Interviewer: The target is an HTH crp-type domain-containing protein from Alphaproteobacteria.

Target sequence: MSPGEVLRVRWSTFTGLAAEDPEIARYVDDAVAKQTARQAIHMAAVGRFDCRQRVATFLLELALRIGIKAPCGGVEFEMPLRRTDMADYLGLNADTLSRTMSRLRATGLLSHPERHRALVRDFEALTALTPAAQSLMALYGNASSGNASPGRA

Starting minibinder: SLRELIEKYYELVDRFLDLISSGSMTDEIFREIVRELATAFREIMEAAAEDEDVIFEIPLESQ

In silico complex, binder last:
């Protein structure tokens, strides 16, 4: 996943603030560690997973990060990348990505309620497709903030 | 030394990649490795900042 916005801070400023407020230190440590974890999961996917596993990893991360419970069940979310950008991000050619997505749709796991949205009908089945499932769930599924908890199945 | 701290960091990353790839991760192991990475990062930054102040980037969560 692409990194979001960042705040550029002098180390001396951070250490001064952290000394006065341990919550600032905790927040920053957590944010940096989570970004490192996201990067490691992506590195594992691109370096060690097959095409279906890479696509499943990508979809699962979106479902956990920005997914919402759909009225019909399942988890729905926006697809933030065009297919060519998604293929580049996952280290796949466009034809391979297209065929992989089509197979996921053919099994009933994935559908598109709108052109730029995805619906994962069987969240548990999606988790079974990627070795990174437990890592992603640990990253996004703890009790911090309301990131994925309300929107997960 | 700074070199040794960086090597420690990369060893943690390699272990993390192995656990991710094998599917052997648990919530407890994940939290431990993430904590170790945060500690290793702080050690690197402290060593890098000994001679002069440095700037680092804090991810802003969209959540």

Designer: All structures and outcomes here are computed predictions, and none is confirmed by experiment.

Interviewer: The first trial swaps F16Y/I20L/R31G/D53I in the binder. What happens?

Designer: It ranks far lower, with no reliable placement on the target. Binder F16 and I20 originally meet a greasy helical patch around target A40, while D53 hydrogen-bonds to target S12. Isoleucine cannot supply those side-chain bonds, which may contribute.

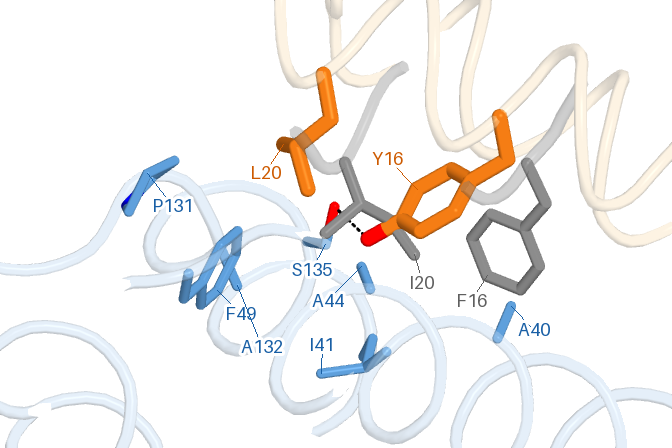
Binder swaps I20L and F16Y near target A40, I41 and A44, with old side chains gray, new ones orange and target residues blue. Only one of the repeated predictions is pictured each time, with dashes for its possible hydrogen bonds; the description keeps to bonds found in a majority of the models.

Interviewer: What about D18P/G23I/F56W/E61L?

Designer: The modelled interface deteriorates sharply, leaving the binder's position uncertain. Proline removes D18's salt bridge to target R48 and may disrupt the first helix. Tryptophan could also crowd the strand site where F56 meets target V9, W11 and F14.

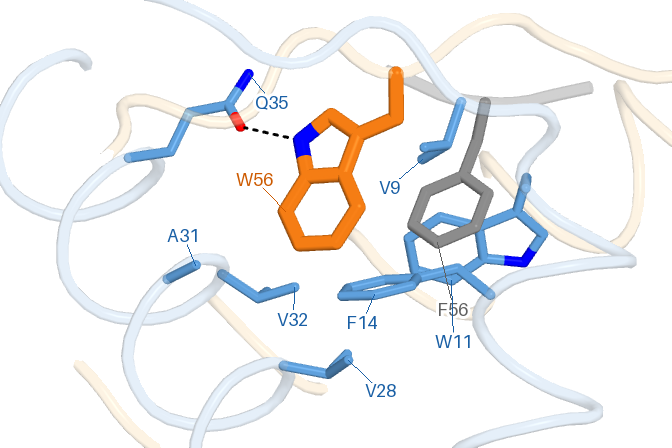
Binder swap F56W beside target V9, W11 and F14.

Interviewer: And L17I/F56Y?

Designer: That is predicted to improve binding and becomes the best design so far. Binder I17 still lies against target A40, M43 and A44, though the backbone bond to R48 goes. Binder Y56 keeps its backbone bond to target V9 and its aromatic neighbours, and reaches V32. Both swaps preserve the general chemistry, but neither can be credited alone.

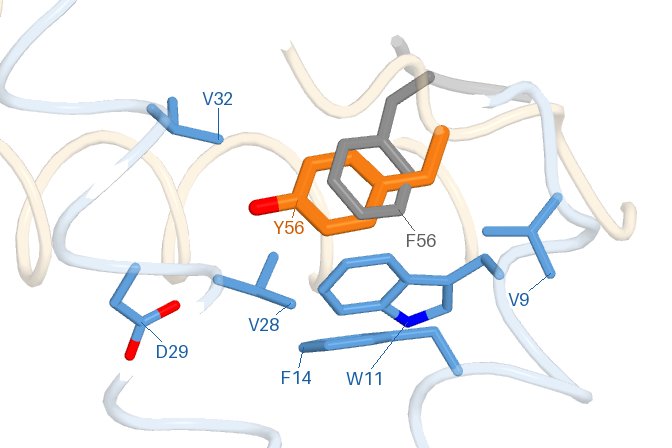
Binder swap F56Y among target V9, W11, F14 and V32.

Interviewer: Building on that, M25H/E46T/E57D?

Designer: A predicted loss. Binder H25 gains a hydrogen bond to target S135, but T46 only grazes target W11. The shorter D57 keeps the salt bridge to target R8 while lying less snugly against it. The lost packing may outweigh the new bond.

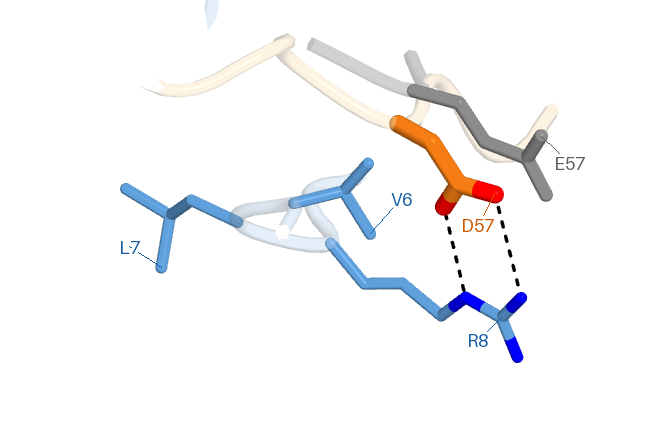
Binder swap E57D near target V6 and R8.

Interviewer: How does I20L/Y56H/L60V fare?

Designer: It ranks far lower, and no dependable complex emerges. Histidine puts a smaller, more polar ring beside target W11 and F14, while valine shortens the side chain that meets target L7. I20L features in another large loss, though again in company.

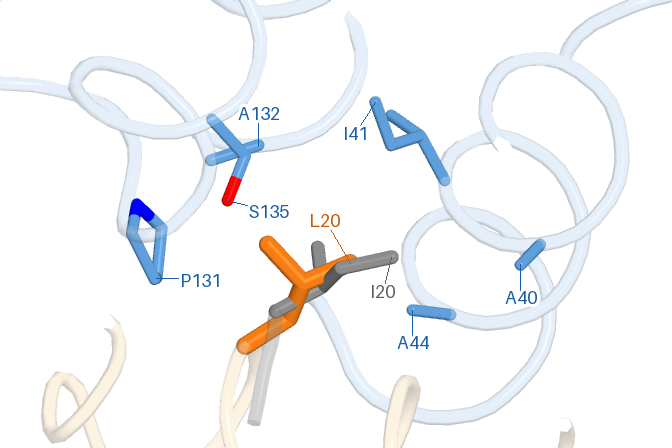
Binder swap I20L near target I41, A44 and A132.

Interviewer: What does F30H/M45L do?

Designer: It is predicted to impair binding severely, with the docking left unresolved. Binder F30 rests against target A37, A138 and L139, and M45 against target W11. Histidine may be too polar for the first site, or branched leucine may fit the second poorly.

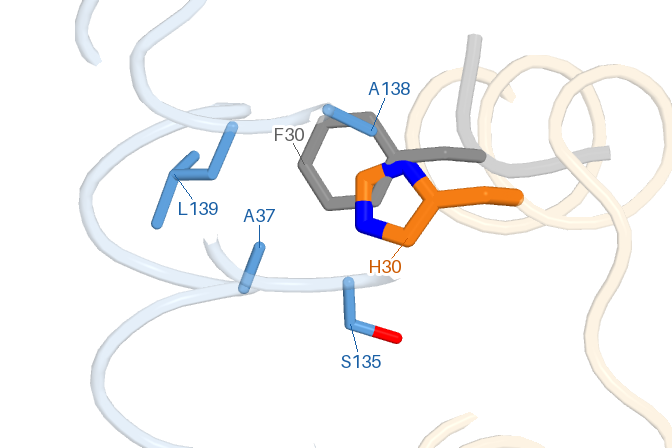
Binder swap F30H near target A37, A138 and L139.

Interviewer: Next, I55L/E61S?

Designer: The ranking is essentially unchanged, so the best design so far stays. Binder L55 keeps contact with target R10 but leaves R8, and S61 merely brushes target E5. These modest changes seem tolerated.

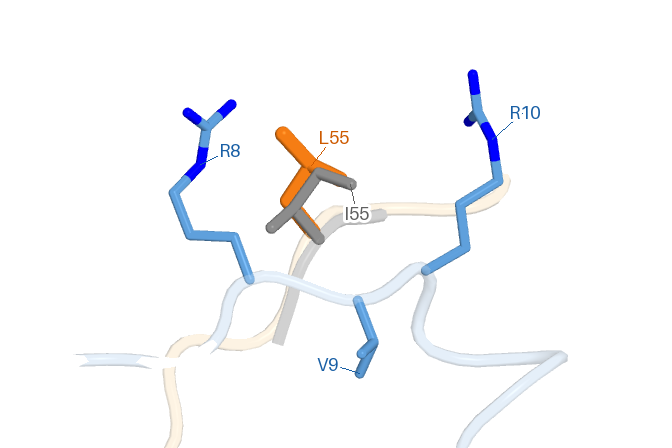
Binder swap I55L beside target R8 and R10.

Interviewer: And I20R/D27H/A38L/D53A?

Designer: A large predicted loss, without a trustworthy bound arrangement. Arginine brings charge to binder I20's hydrophobic site by target I41, and alanine removes D53's side-chain bonding around target S12. Either could be costly.

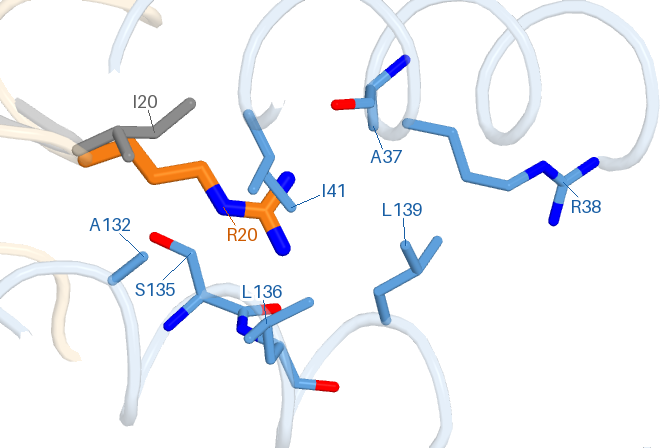
Binder swap I20R, laid onto the earlier design's pose, near target I41, A132 and S135.

Interviewer: What about I55V/I58R/P59T, along the binder's strand?

Designer: The modelled interface deteriorates greatly, and the binder shifts. Positions 55 and 58 lose steady contact, including the backbone bond to target L7, and 59 leaves target A31, V32 and Q35. Arginine may suit the hydrophobic surroundings of 58 poorly, upsetting the strand pairing.

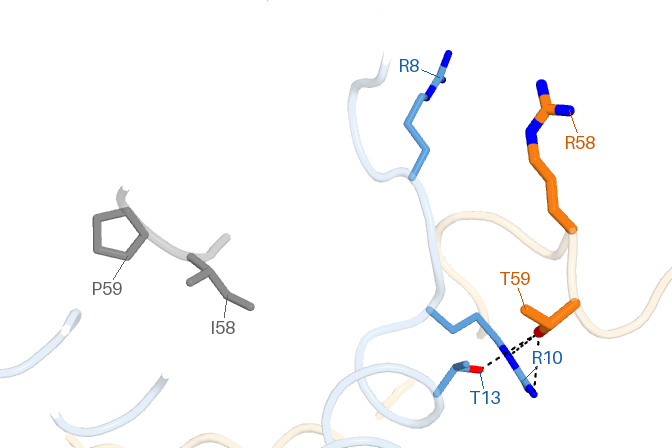
Binder swaps P59T and I58R, with the old binder laid onto the new pose, near target R8, R10 and T13.

Interviewer: How about D18N/M25F/D27N?

Designer: It ranks far lower, with no convincing placement. Neutral asparagine cannot replace binder D18's salt bridge to target R48, and phenylalanine stiffens the loop side chain beside target S135. Which matters more is unclear.

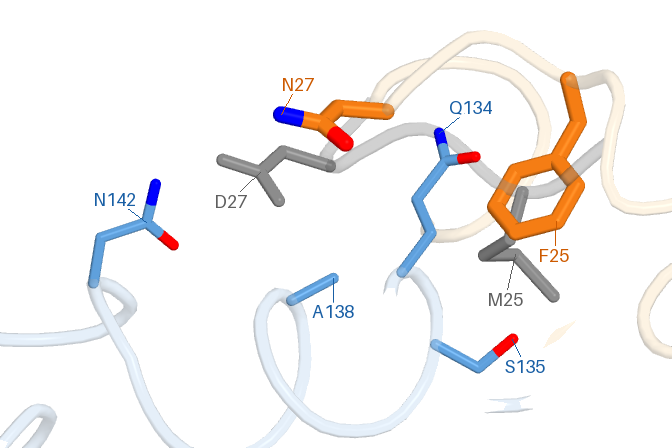
Binder swaps M25F and D27N near target Q134, S135 and A138.

Interviewer: And F30Y/I55W/Y56V/I58W?

Designer: That is predicted to diminish binding. Binder Y30 keeps the same neighbours, and both tryptophans find contacts. However, V56 loses target F14, V28 and V32 despite holding its backbone bond, suggesting that this site prefers a large ring.

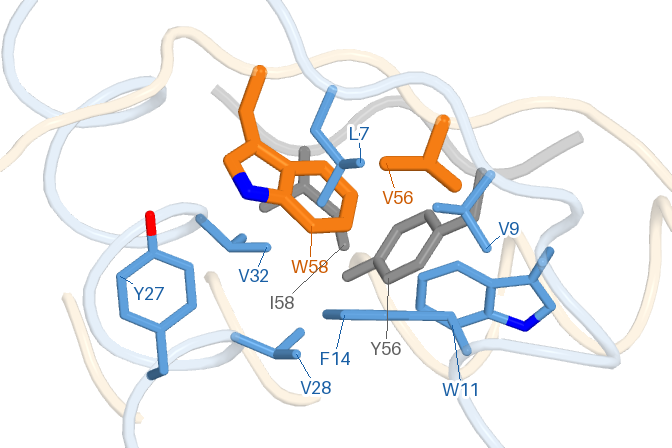
Binder swaps I58W and Y56V near target L7, W11 and F14.

Interviewer: What of F30Y/A49Q/D53S/E57L?

Designer: The predicted loss is large. Binder Y30 and Q49 retain their positions' contacts, but S53 loses the bonds to target W11 and S12, and L57 gives up the salt bridge to target R8. Binder V54's backbone bond goes too, so the strand's anchoring probably suffers.

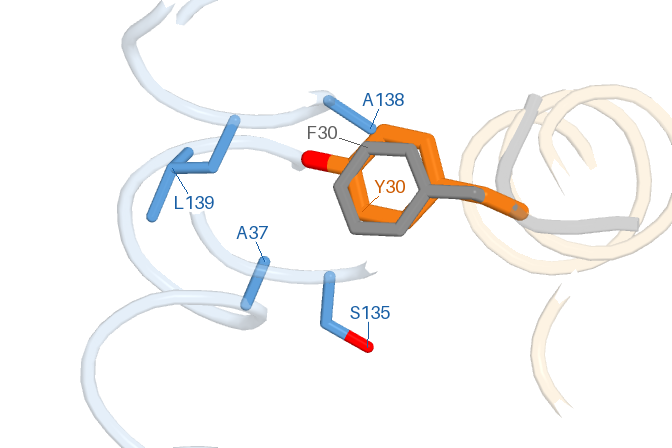
Binder swap F30Y near target A37, A138 and L139.

Interviewer: Then I20N/L37W?

Designer: It ranks lower. Binder N20 hydrogen-bonds to target S135 but abandons A40, I41 and A44. Binder W37 spreads from target T36 onto A37 and A40, apparently without making up for that lost hydrophobic contact.

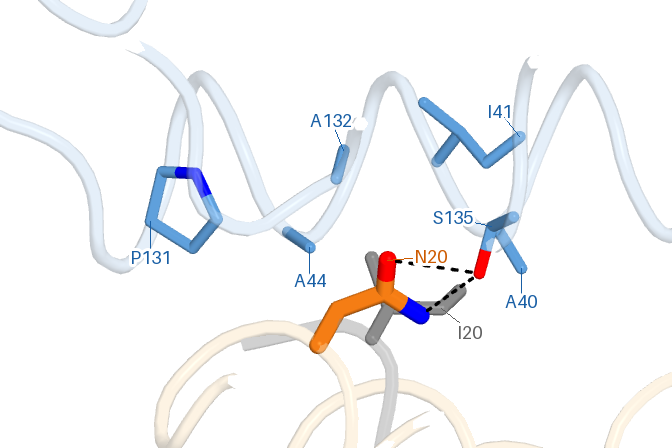
Binder swap I20N near target I41, A44 and S135.

Interviewer: What happens with L37M/P59D/E61D?

Designer: The modelled interface improves, making this the best design so far. Flexible binder M37 touches target A40 as well as T36. Binder D59 trades proline's packing for a salt bridge to target R38 and a backbone bond to Q35. Those additions may outweigh binder D61 sitting near the like-charged target E5.

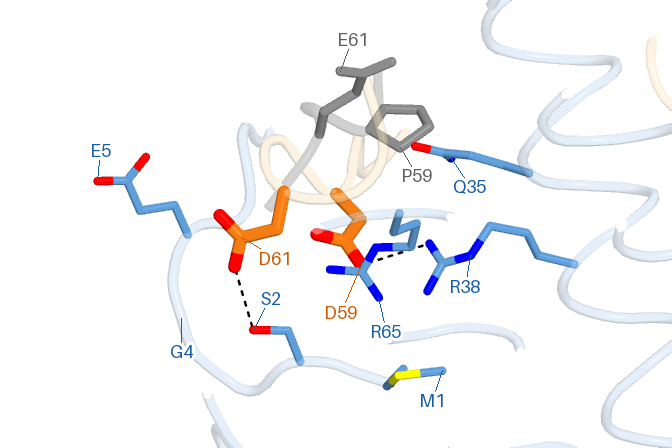
Binder swaps P59D and E61D near target E5, Q35 and R38.

Interviewer: From there, F30L/M37E/A38E/E57D?

Designer: Binding is predicted to diminish sharply, and the binder finds no clear seat. The glutamates put charge against a largely nonpolar face, including target V32, A33 and A40, which is plausibly costly. Binder position 30 also loses its ring, and 57 some reach.

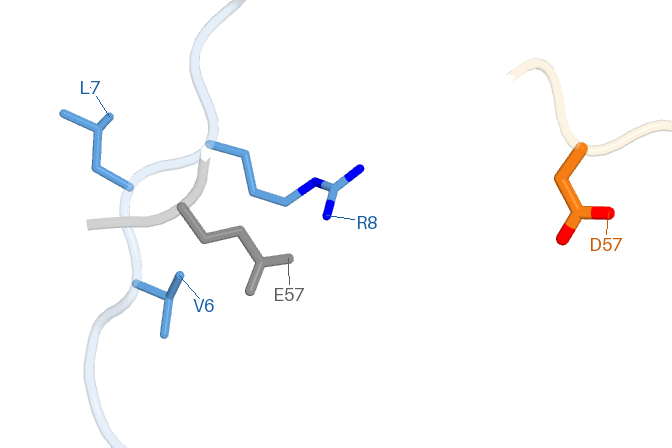
Binder swap E57D, laid onto the earlier design's pose, near target V6 and R8.

Interviewer: And I17F/S21G/D27A/D53E?

Designer: It ranks lower. Binder F17 keeps the same partners, but G21 loses target R48 and A27 loses a hydrogen bond to target Q134. The longer E53 forms a salt bridge to target R10 while surrendering the bonds to S12, so charge alone seems insufficient there.

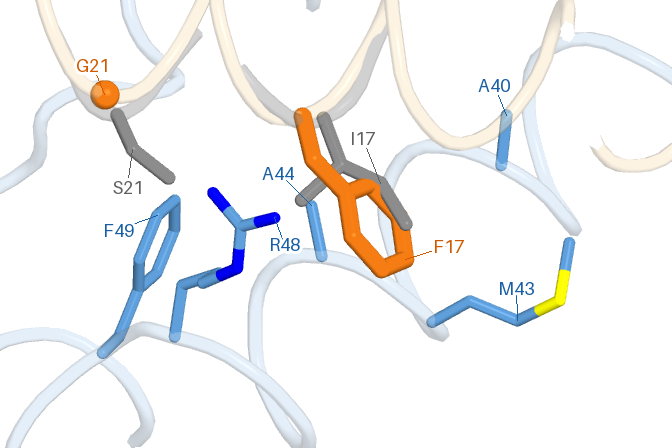
Binder swaps I17F and S21G near target M43, A44 and R48.

Interviewer: What about F30Y/E46D/Y56F/S62L?

Designer: A predicted gain, and it becomes the best design so far. Binder L62 exchanges a hydrogen bond to target R38 for broader contact with K34, Q35, R38 and Y140, a plausible contributor. Binder Y30 keeps its neighbours, and D46 still hydrogen-bonds to target W11. The restored F56 loses tyrosine's bond to target Q35 but nestles against V9.

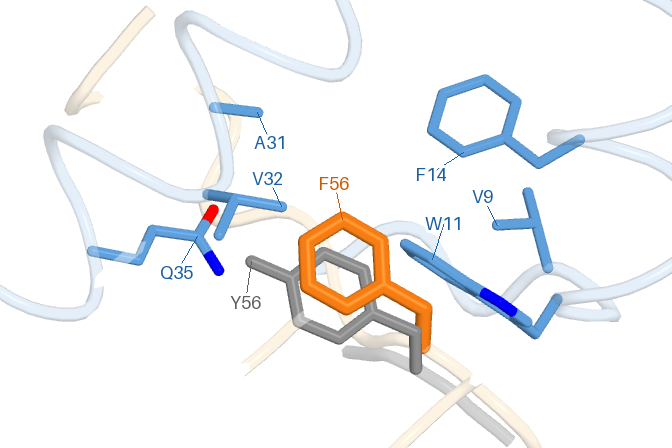
Binder swap Y56F among target V9, W11, F14 and V32.

Interviewer: And M25N/A38M/R42L/E57K?

Designer: The modelled interface deteriorates. Binder L42 loses the salt bridge to target D29, and K57 turns attraction to target R8 into likely repulsion. New contacts from binder N25 and M38 apparently do not compensate.

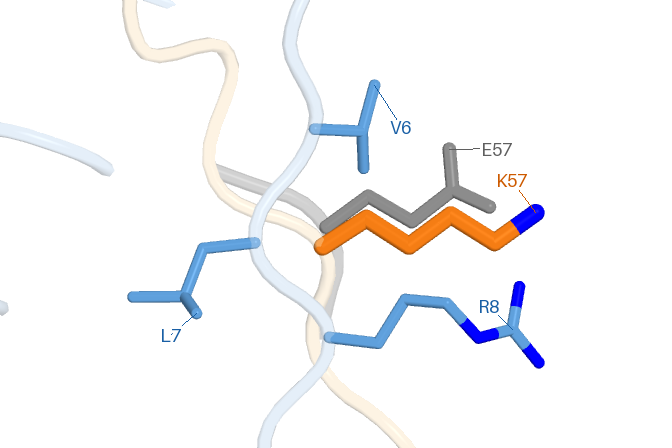
Binder swap E57K beside target V6 and R8.

Interviewer: Which design comes out best overall?

Designer: The one carrying L17I/F30Y/L37M/E46D/P59D/E61D/S62L, with position 56 back to phenylalanine. It ranks far higher than the start, with a confidently modelled interface.

Final sequence: SLRELIEKYYELVDRFIDLISSGSMTDEIYREIVREMATAFREIMDAAAEDEDVIFEIDLDLQ

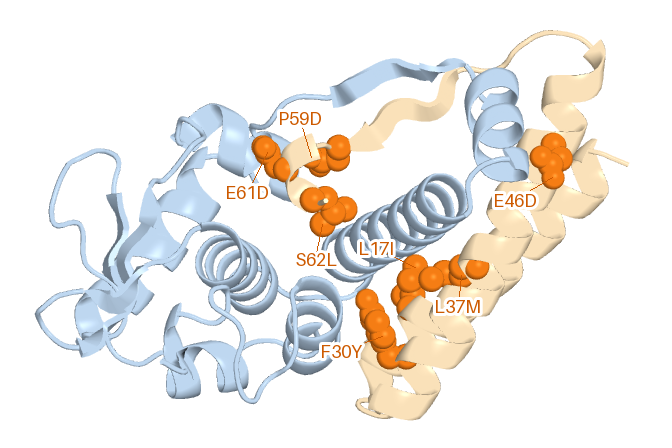
The final complex, with the target pale blue, the binder pale orange and side chains that differ from the start as orange spheres.

Interviewer: So what does this target want from a binder?

Designer: Every trial combines swaps, so individual preferences are inferences. The predictions favor hydrophobic helical faces: isoleucines at binder 17 and 20 against target M43, A44 and I41, phenylalanine or tyrosine at 30 against target L139, and methionine at 37 by target A40. They also favor a strand paired with the target's backbone, with phenylalanine or tyrosine at binder 56 beside target W11 and F14, isoleucine at 58, and leucine at 62 beyond it.

Around these, the favored charges are complementary: binder D18 with target R48, R42 with D29, E57 with R8, and D59 with R38. Binder 53 does best as aspartate, bonding to target S12. The predictions argue against polar or charged side chains at binder 20 and 37, shrinking the rings at 30 and 56, and swaps that break the salt bridges or the strand pairing.